Editing a nanobody against a DUF5640 domain-containing protein

The target, a DUF5640 domain-containing protein from Sphingobacteriaceae: MMKNYLQYIVISFFVIVFTSCKNPAEKNKIMGNWRSEDKKTGLKITAKEFTLDEGEDPIAESYFVKGDTIFTSYEGAQPYTKFAVKDLTDKSMTLVYPDSTTVTFVR

The starting binder, a nanobody of 121 residues: QVQLVESGGGMVQPGGSLRLSCAASGFTIREDGMHWVRRAPGKGPEWVSTITRGLGRTSYADSVEGRFTISRDNAKNTLYLQMNSLKPEDTALYYCAKTDGGFGSGEYDYWGQGTQVTVSS

Folding the sequences together gives this model.
Amino acid sequence: MMKNYLQYIVISFFVIVFTSCKNPAEKNKIMGNWRSEDKKTGLKITAKEFTLDEGEDPIAESYFVKGDTIFTSYEGAQPYTKFAVKDLTDKSMTLVYPDSTTVTFVR
Amino acid sequence: QVQLVESGGGMVQPGGSLRLSCAASGFTIREDGMHWVRRAPGKGPEWVSTITRGLGRTSYADSVEGRFTISRDNAKNTLYLQMNSLKPEDTALYYCAKTDGGFGSGEYDYWGQGTQVTVSS
Repeated sequence: MMKNYLQYIVISFFVIVFTSCKNPAEKNKIMGNWRSEDKKTGLKITAKEFTLDEGEDPIAESYFVKGDTIFTSYEGAQPYTKFAVKDLTDKSMTLVYPDSTTVTFVR
Repeated sequence: QVQLVESGGGMVQPGGSLRLSCAASGFTIREDGMHWVRRAPGKGPEWVSTITRGLGRTSYADSVEGRFTISRDNAKNTLYLQMNSLKPEDTALYYCAKTDGGFGSGEYDYWGQGTQVTVSS
């Protein structure tokens, strides 16, 4: 919590400031079943699991969100795989992969 | 036109190492599942290793895990198989293969001509 700015009036203001430019990647906004625009990649995000289906027996991984970034891991263990979220809407989001390439997912 | 050209095979003693290459053209290697498959004399094809499209997660047959490493160089559009601690049972014709498709296609759509690996004393 960035300073419990005096307090819940300030928290409301602080929340507004946080969201003024771009919504962060919140779990409830990214949860669901997604598919890449080329239809070759599936992505299922539940409350607890992140399953990226690139073929070849995909594995559900644990995840958490911090800022605009999804951090995934097998059973919570480091090192984490990181996906930055860009251009999130109700129907679309773009993930920036660790190698800096991007994939746009739609639903 | 998709082409896959394997190279790097040869004769090596047990315990030796080889690195196989697969030069790909006609598609972007990062965007498809890529595989190594081998065929020993008198046997059918045996899956060796896979690297997934996109993120590039790797998997291996039990018989080679810990000894073989699949990798790719996206800038050179080339797939590799580093083979260490080679055994006589690794003797085979090694192919690289790609899958074209979406979920559950199950079949290799394209293969190269293969490169021979022979492990003997």

The site spans strands and loops of the target. It includes a charged loop (D38, K39, K40), an acidic stretch from D53 to D57, and a largely hydrophobic patch (L52, F83, Y97, P98, V103). Numbering runs sequentially along each chain, not by an antibody scheme. All structures and binding effects here come from computation, not measurement. Each round edits the working design, the best binder so far.

Problem 1. In the computational model, does R53I/G54V tighten or loosen the complex?

Solution. It loosens the modelled complex greatly. In CDR2, binder R53 forms a salt bridge with target D38, hydrogen-bonds to T41 and rests against K40 and E54, while binder G54 only grazes the target. The variant cannot be placed reliably, but isoleucine's lack of charge and hydrogen-bonding groups is a plausible cause.

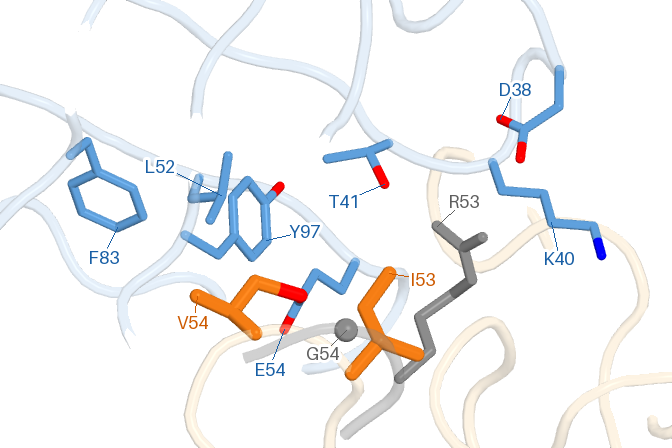
R53I/G54V near target D38, T41 and Y97, with old side chains gray, new ones orange and target residues blue. Here and below, any dashes link polar atoms that lie close in one sampled model; some don't hold up in repeat predictions, and the text doesn't count them.

Problem 2. Is R30S/T52S/F103Y predicted to strengthen or weaken binding?

Solution. It is predicted to weaken it sharply. Binder R30, in CDR1, pairs with target D99 and hydrogen-bonds to T101. Binder T52 meets target E56, and F103, in CDR3, lies against target R35, K40, T41, G42 and D53. The serines shorten two side chains and tyrosine adds a hydroxyl, but without a dependable structure their effects cannot be separated.

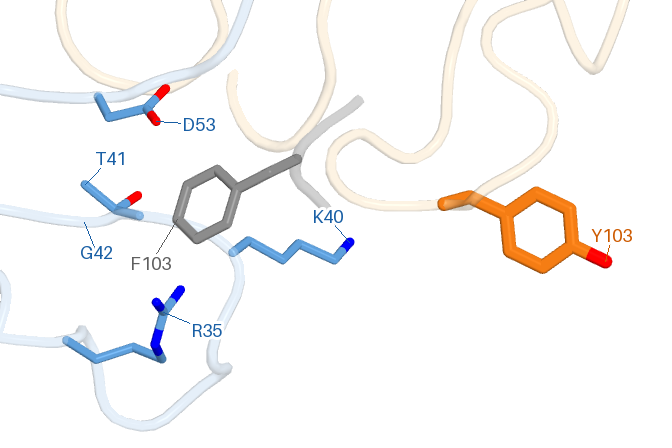
F103Y, overlaid on the earlier pose, among target R35, T41, G42 and D53.

Problem 3. Does R30F/G54L/F103L make predicted binding better?

Solution. No, predicted binding stays about the same, and the edits are not kept. F30 gives up the salt bridge to target D99, and L103 retains only target R35 and D53. However, L54 reaches target Y97, and binder R57 picks up target Y74 and T81. Gains may be offsetting losses.

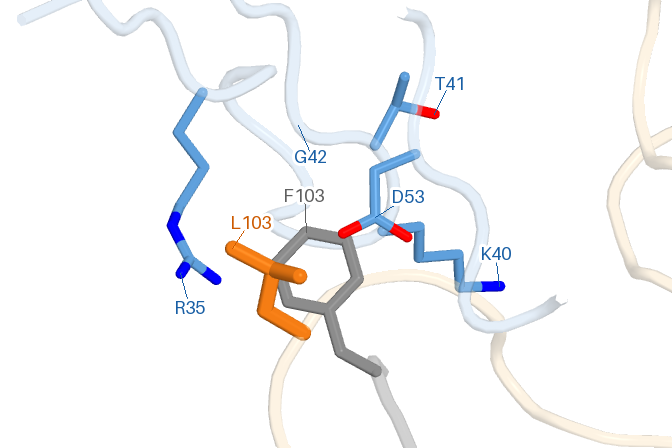
F103L beside target R35, K40 and D53.

Problem 4. Does D32Q/G54K leave the target more firmly bound in the model?

Solution. No, less firmly, and the modelled placement is uncertain. Binder D32, in CDR1, sits at the edge of target K40, and binder G54 is near target E54 and Y97. Removing an acid beside a lysine could hurt, as could adding a charge beside the hydrophobic patch.

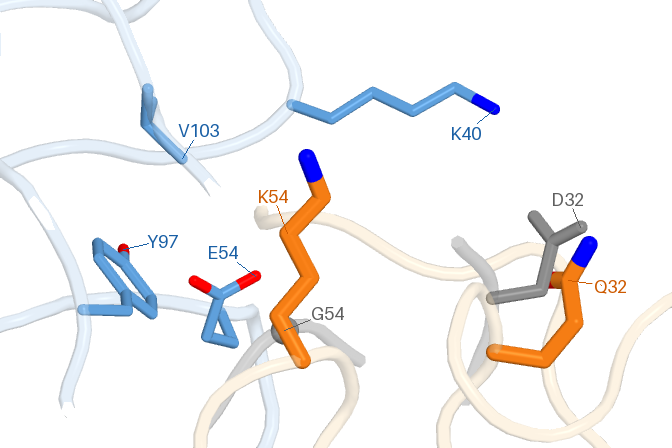
D32Q/G54K with target K40, E54, Y97 and V103.

Problem 5. Does G54K/G56A lose or gain predicted affinity?

Solution. It loses predicted affinity. Both CDR2 glycines lightly brush target E54, and the variant has no clear binding mode. Two losses with G54K suggest that lysine suits this spot poorly, though neither round tests it alone.

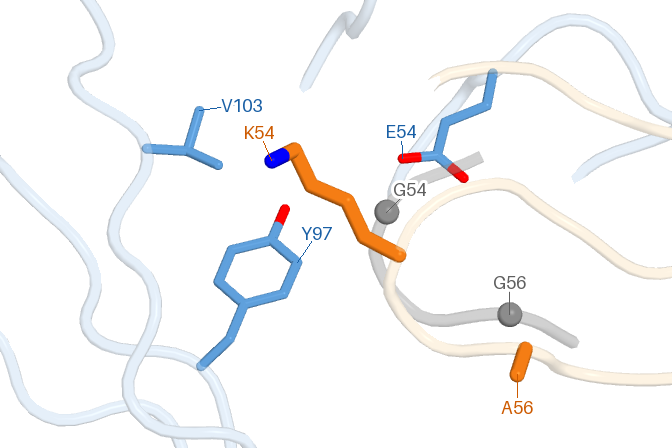
G54K/G56A with target E54, Y97 and V103.

Problem 6. Where does R30K/D32E/R53S stand against the working design in computed binding?

Solution. It falls far behind, with no trustworthy modelled arrangement. The two CDR1 edits preserve charge, whereas serine cannot reproduce binder R53's salt bridge to target D38. That makes R53S the likeliest cause.

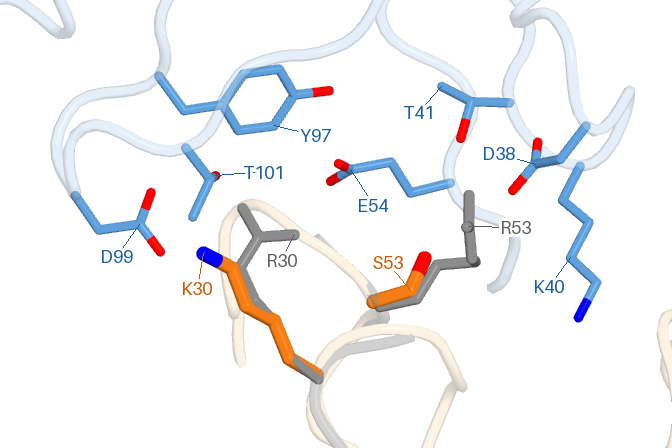
R30K/R53S, overlaid on the earlier pose, with target D38, T41, D99 and T101.

Problem 7. In the model, does L55T/R57N/T99P tighten or loosen the complex?

Solution. It loosens the modelled complex severely and leaves its geometry unresolved. Binder L55 nestles among target L52, T81, F83, Y97 and P98, and binder R57 pairs with target E61. Threonine offers less hydrophobic surface and asparagine has no charge, so both interactions probably suffer. Binder T99 hardly meets the target, but proline could distort CDR3.

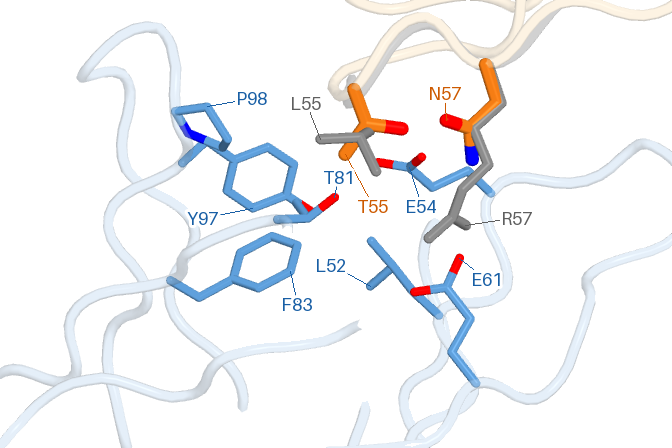
L55T/R57N, overlaid on the earlier pose, with target E61, F83, Y97 and P98.

Problem 8. Is T52N/G54F/G102H predicted to strengthen or weaken binding?

Solution. It is predicted to strengthen it, and all three edits enter the working design. F54 covers target Y97, T101 and V103, where glycine offered almost nothing. H102 meets target G42 from a CDR3 position that had no stable contact. N52 trades packing against target E56 for a light touch on E54, and binder R57 gains target Y74 and T81. The two new rings plausibly help by filling empty space.

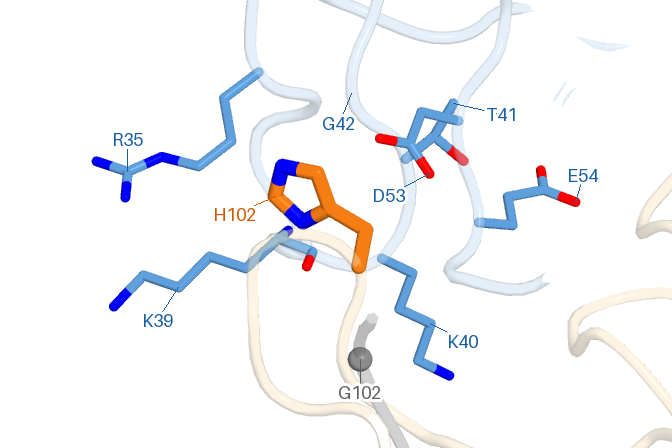
G102H near target K39, G42 and D53.

Problem 9. Does H35Y/G101D/S105G make predicted binding better?

Solution. Yes, predicted binding goes up, and these edits carry forward. Binder H35 leans on target E56, whereas the longer Y35 hydrogen-bonds to the backbone of target E54. D101 turns a glancing contact into packing against target K39, a sensible neighbor for an acid. Position 105 makes no lasting contact either way. Binder H102 also gains hydrogen bonds to the backbone of target K39 and D53, so CDR3 may be better seated.

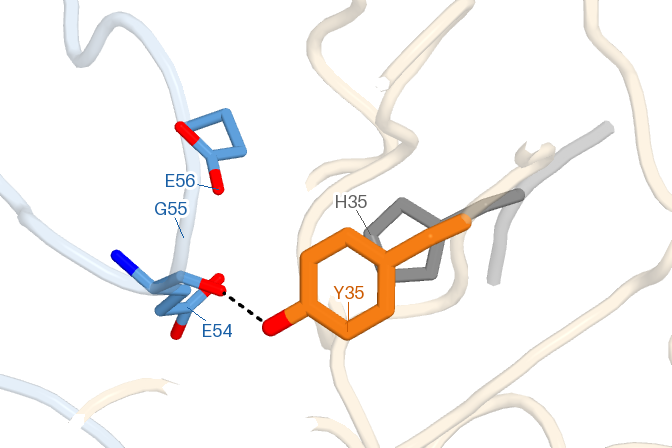
H35Y beside target E54, G55 and E56.

Problem 10. Does N52F/L55V/F103H leave the target more firmly bound in the model?

Solution. No, far less firmly, and the model finds no convincing fit. Valine shortens binder L55, which touches target F83, Y97 and P98. Histidine makes the ring against target R35 and G42 more polar, and F52 adds bulk beside target E54. Poorer packing in two separate places may explain the loss.

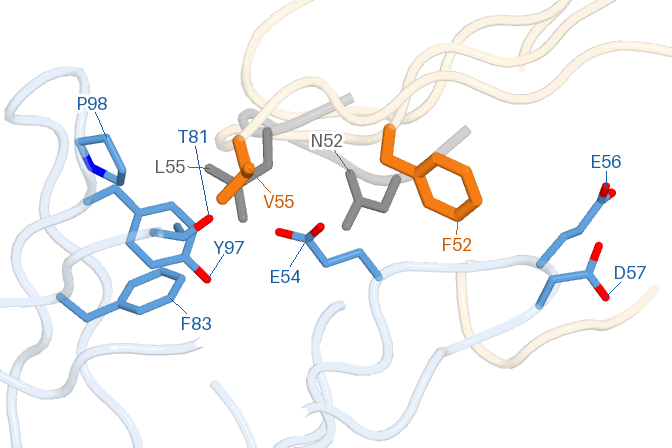
N52F/L55V with target E54, F83, Y97 and P98.

Problem 11. Does D32N/F103E/Y108N lose or gain predicted affinity?

Solution. It loses a great deal of predicted affinity. In the working design, D32 forms a salt bridge with target K40, and Y108 hydrogen-bonds to target E56. The edits neutralize the first, shorten the second and replace the F103 ring with an acid. Any could contribute, and no reliable structure emerges to say which.

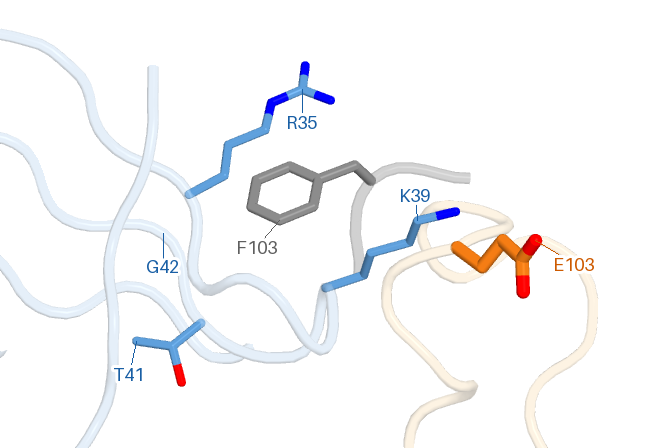
F103E, overlaid on the earlier pose, with target R35, K39, T41 and G42.

Problem 12. Where does Y35H/R53K/F103S stand against the working design in computed binding?

Solution. It lands far behind, without a settled modelled position. Lysine keeps the charge facing target D38 but lacks arginine's broad hydrogen-bonding head. Histidine removes the tyrosine that bonds to target E54, and serine discards the F103 ring, so the drop cannot be pinned on lysine alone.

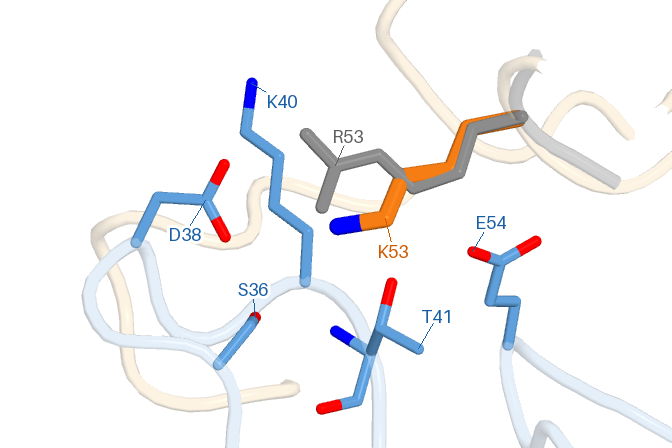
R53K, overlaid on the earlier pose, with target S36, D38, T41 and E54.

Problem 13. In the model, does R30F/Y35K/R53G tighten or loosen the complex?

Solution. It loosens the modelled complex greatly, leaving the new contacts unknown. The binder loses the arginines that pair with target D99 and D38, plus the tyrosine at target E54. R30F is tolerated in round 3's combination, so suspicion falls mainly on the other two edits.

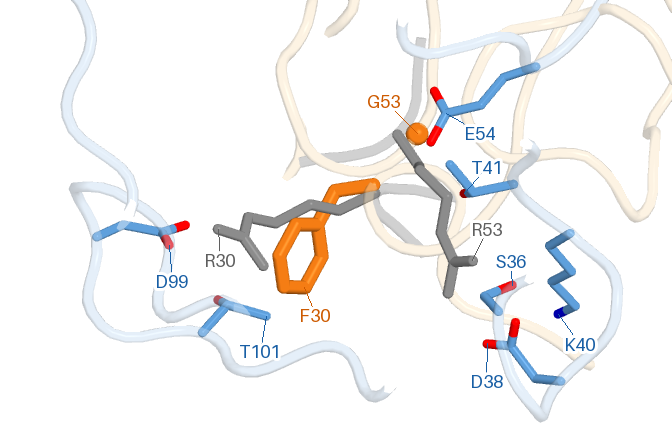
R30F/R53G, overlaid on the earlier pose, with target D38, E54 and D99.

Problem 14. Is H102G/F103Y predicted to strengthen or weaken binding?

Solution. It is predicted to weaken it. Binder H102 fits against target K40, D53 and E54 and hydrogen-bonds to K39 and D53, whereas glycine merely skims target G55. The binder shifts: Y103 leaves the surface around target R35 for D53 and G55, and binder Y35 moves from target E54 to E56. The histidine may help hold the binder in place.

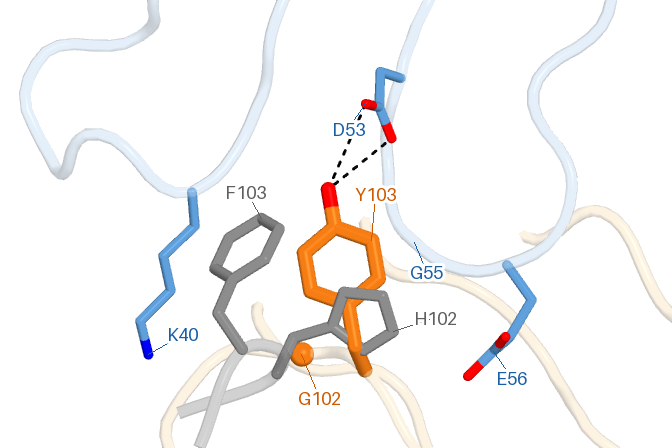
H102G/F103Y, with the old binder overlaid on the new pose, near target K40, D53, G55 and E56.

Problem 15. Does N52F/F103Y/Y108F make predicted binding better?

Solution. No, it is predicted to bind worse. F52 extends its contacts from target E54 to L52, D53 and I59. Y103 gains a hydrogen bond to the backbone of target G42 but lets go of K39 and T41. F108 lacks the hydroxyl for target E56, and binder H102 loses its bond to the backbone of target D53. The new contacts apparently fail to repay these losses.

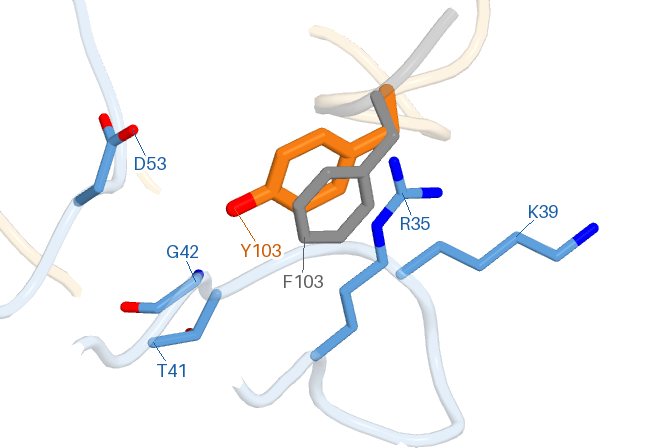
F103Y among target R35, K39, T41, G42 and D53.

Problem 16. Does N52T/G104S leave the target more firmly bound in the model?

Solution. Yes, the model binds it more firmly, and both edits are kept. Their own contacts do not explain this: T52 touches target E54 as asparagine does, and position 104 has no persistent contact before or after. The benefit may be indirect. Binder R53 adds a hydrogen bond to target S36 and a salt bridge to E54, and binder Y35 settles against that same glutamate, although Y108 releases target E56.

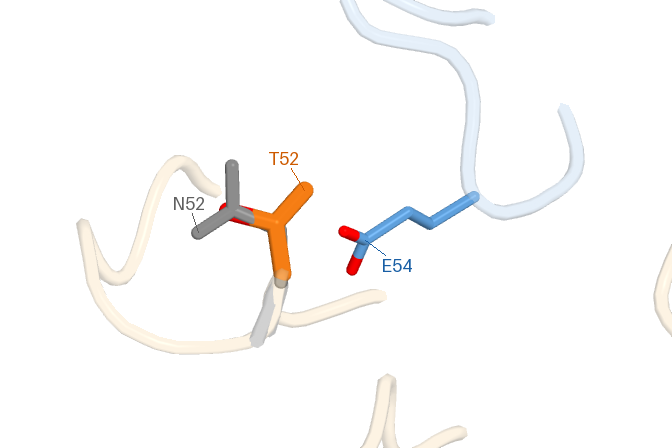
N52T beside target E54.

Problem 17. Does Y35H/H102G lose or gain predicted affinity?

Solution. It loses predicted affinity heavily. H35 lacks tyrosine's hydrogen bond to the backbone of target E54. G102 keeps the backbone bond to target K39 but loses K40, D53 and E54, and binder R53 sheds its newest interactions. Reverting just these two residues shows that at least one matters greatly in the model.

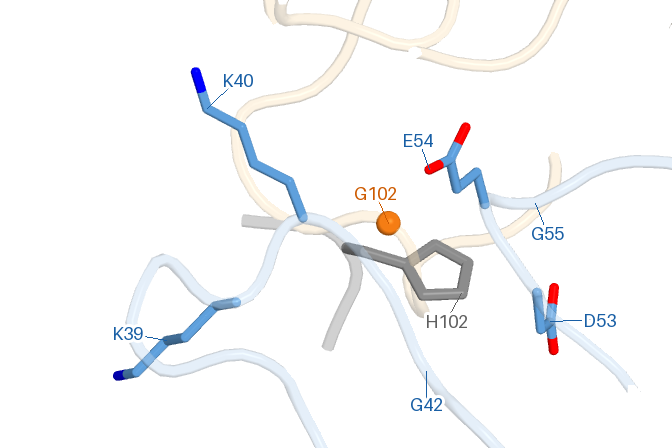
H102G with target K39, K40, D53 and E54.

Problem 18. Where does L55Y/S59N stand against the working design in computed binding?

Solution. It is computed to fall behind. Y55 hydrogen-bonds to target T81 but gives up leucine's contact with F83. At binder position 59, the hydrogen bond moves from the backbone of target E56 to that of D57, with new packing against target I59. Binder R57 loses target Y74 and T81, perhaps displaced by the larger tyrosine.

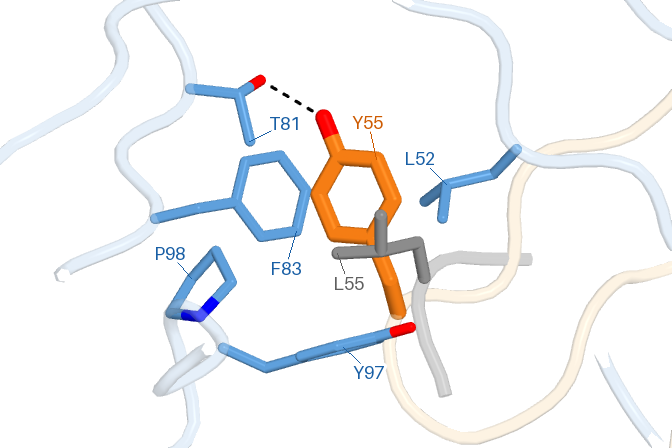
L55Y among target T81, F83, Y97 and P98.

The best design overall comes from round 16 and is predicted to bind far better than the start. It carries H35Y/G54F/G101D/G102H/G104S/S105G, with position 52 back at threonine.

Its sequence: QVQLVESGGGMVQPGGSLRLSCAASGFTIREDGMYWVRRAPGKGPEWVSTITRFLGRTSYADSVEGRFTISRDNAKNTLYLQMNSLKPEDTALYYCAKTDDHFSGGEYDYWGQGTQVTVSS

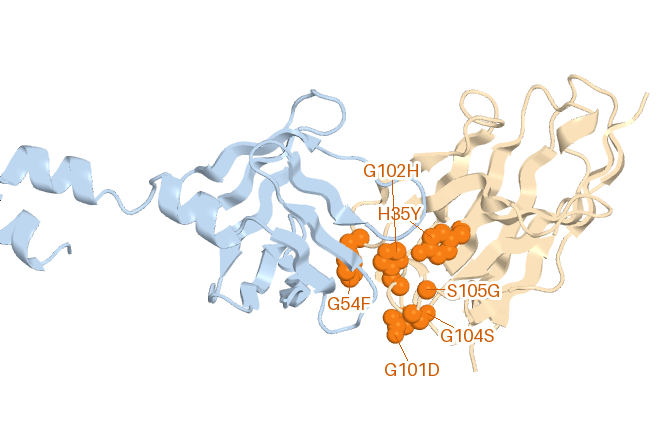
The final complex, with the target pale blue, the binder pale orange and side chains that differ from the start as orange spheres.

The predictions favor a binder that grips the target's charged loop and acidic stretch while covering its hydrophobic patch. On the polar side, they favor arginine at binder position 53, linking target S36, D38, T41 and E54; every variant that replaces it fares far worse, though always alongside other edits. They also favor binder Y35 and H102, rings that hydrogen-bond to target E54 and D53. Binder D32 and D101 face the target's lysines, while R57 and the seemingly more replaceable R30 pair with target E61 and D99.

For packing, the predictions favor binder F54 and L55 around target Y97, and F103 against target R35, K39, T41 and G42. They lean against lysine at 54, phenylalanine at 52, smaller residues or tyrosine at 55, a return to glycine at 102, and polar or charged residues at 103. Since every round combines edits, each preference at a single position remains an inference.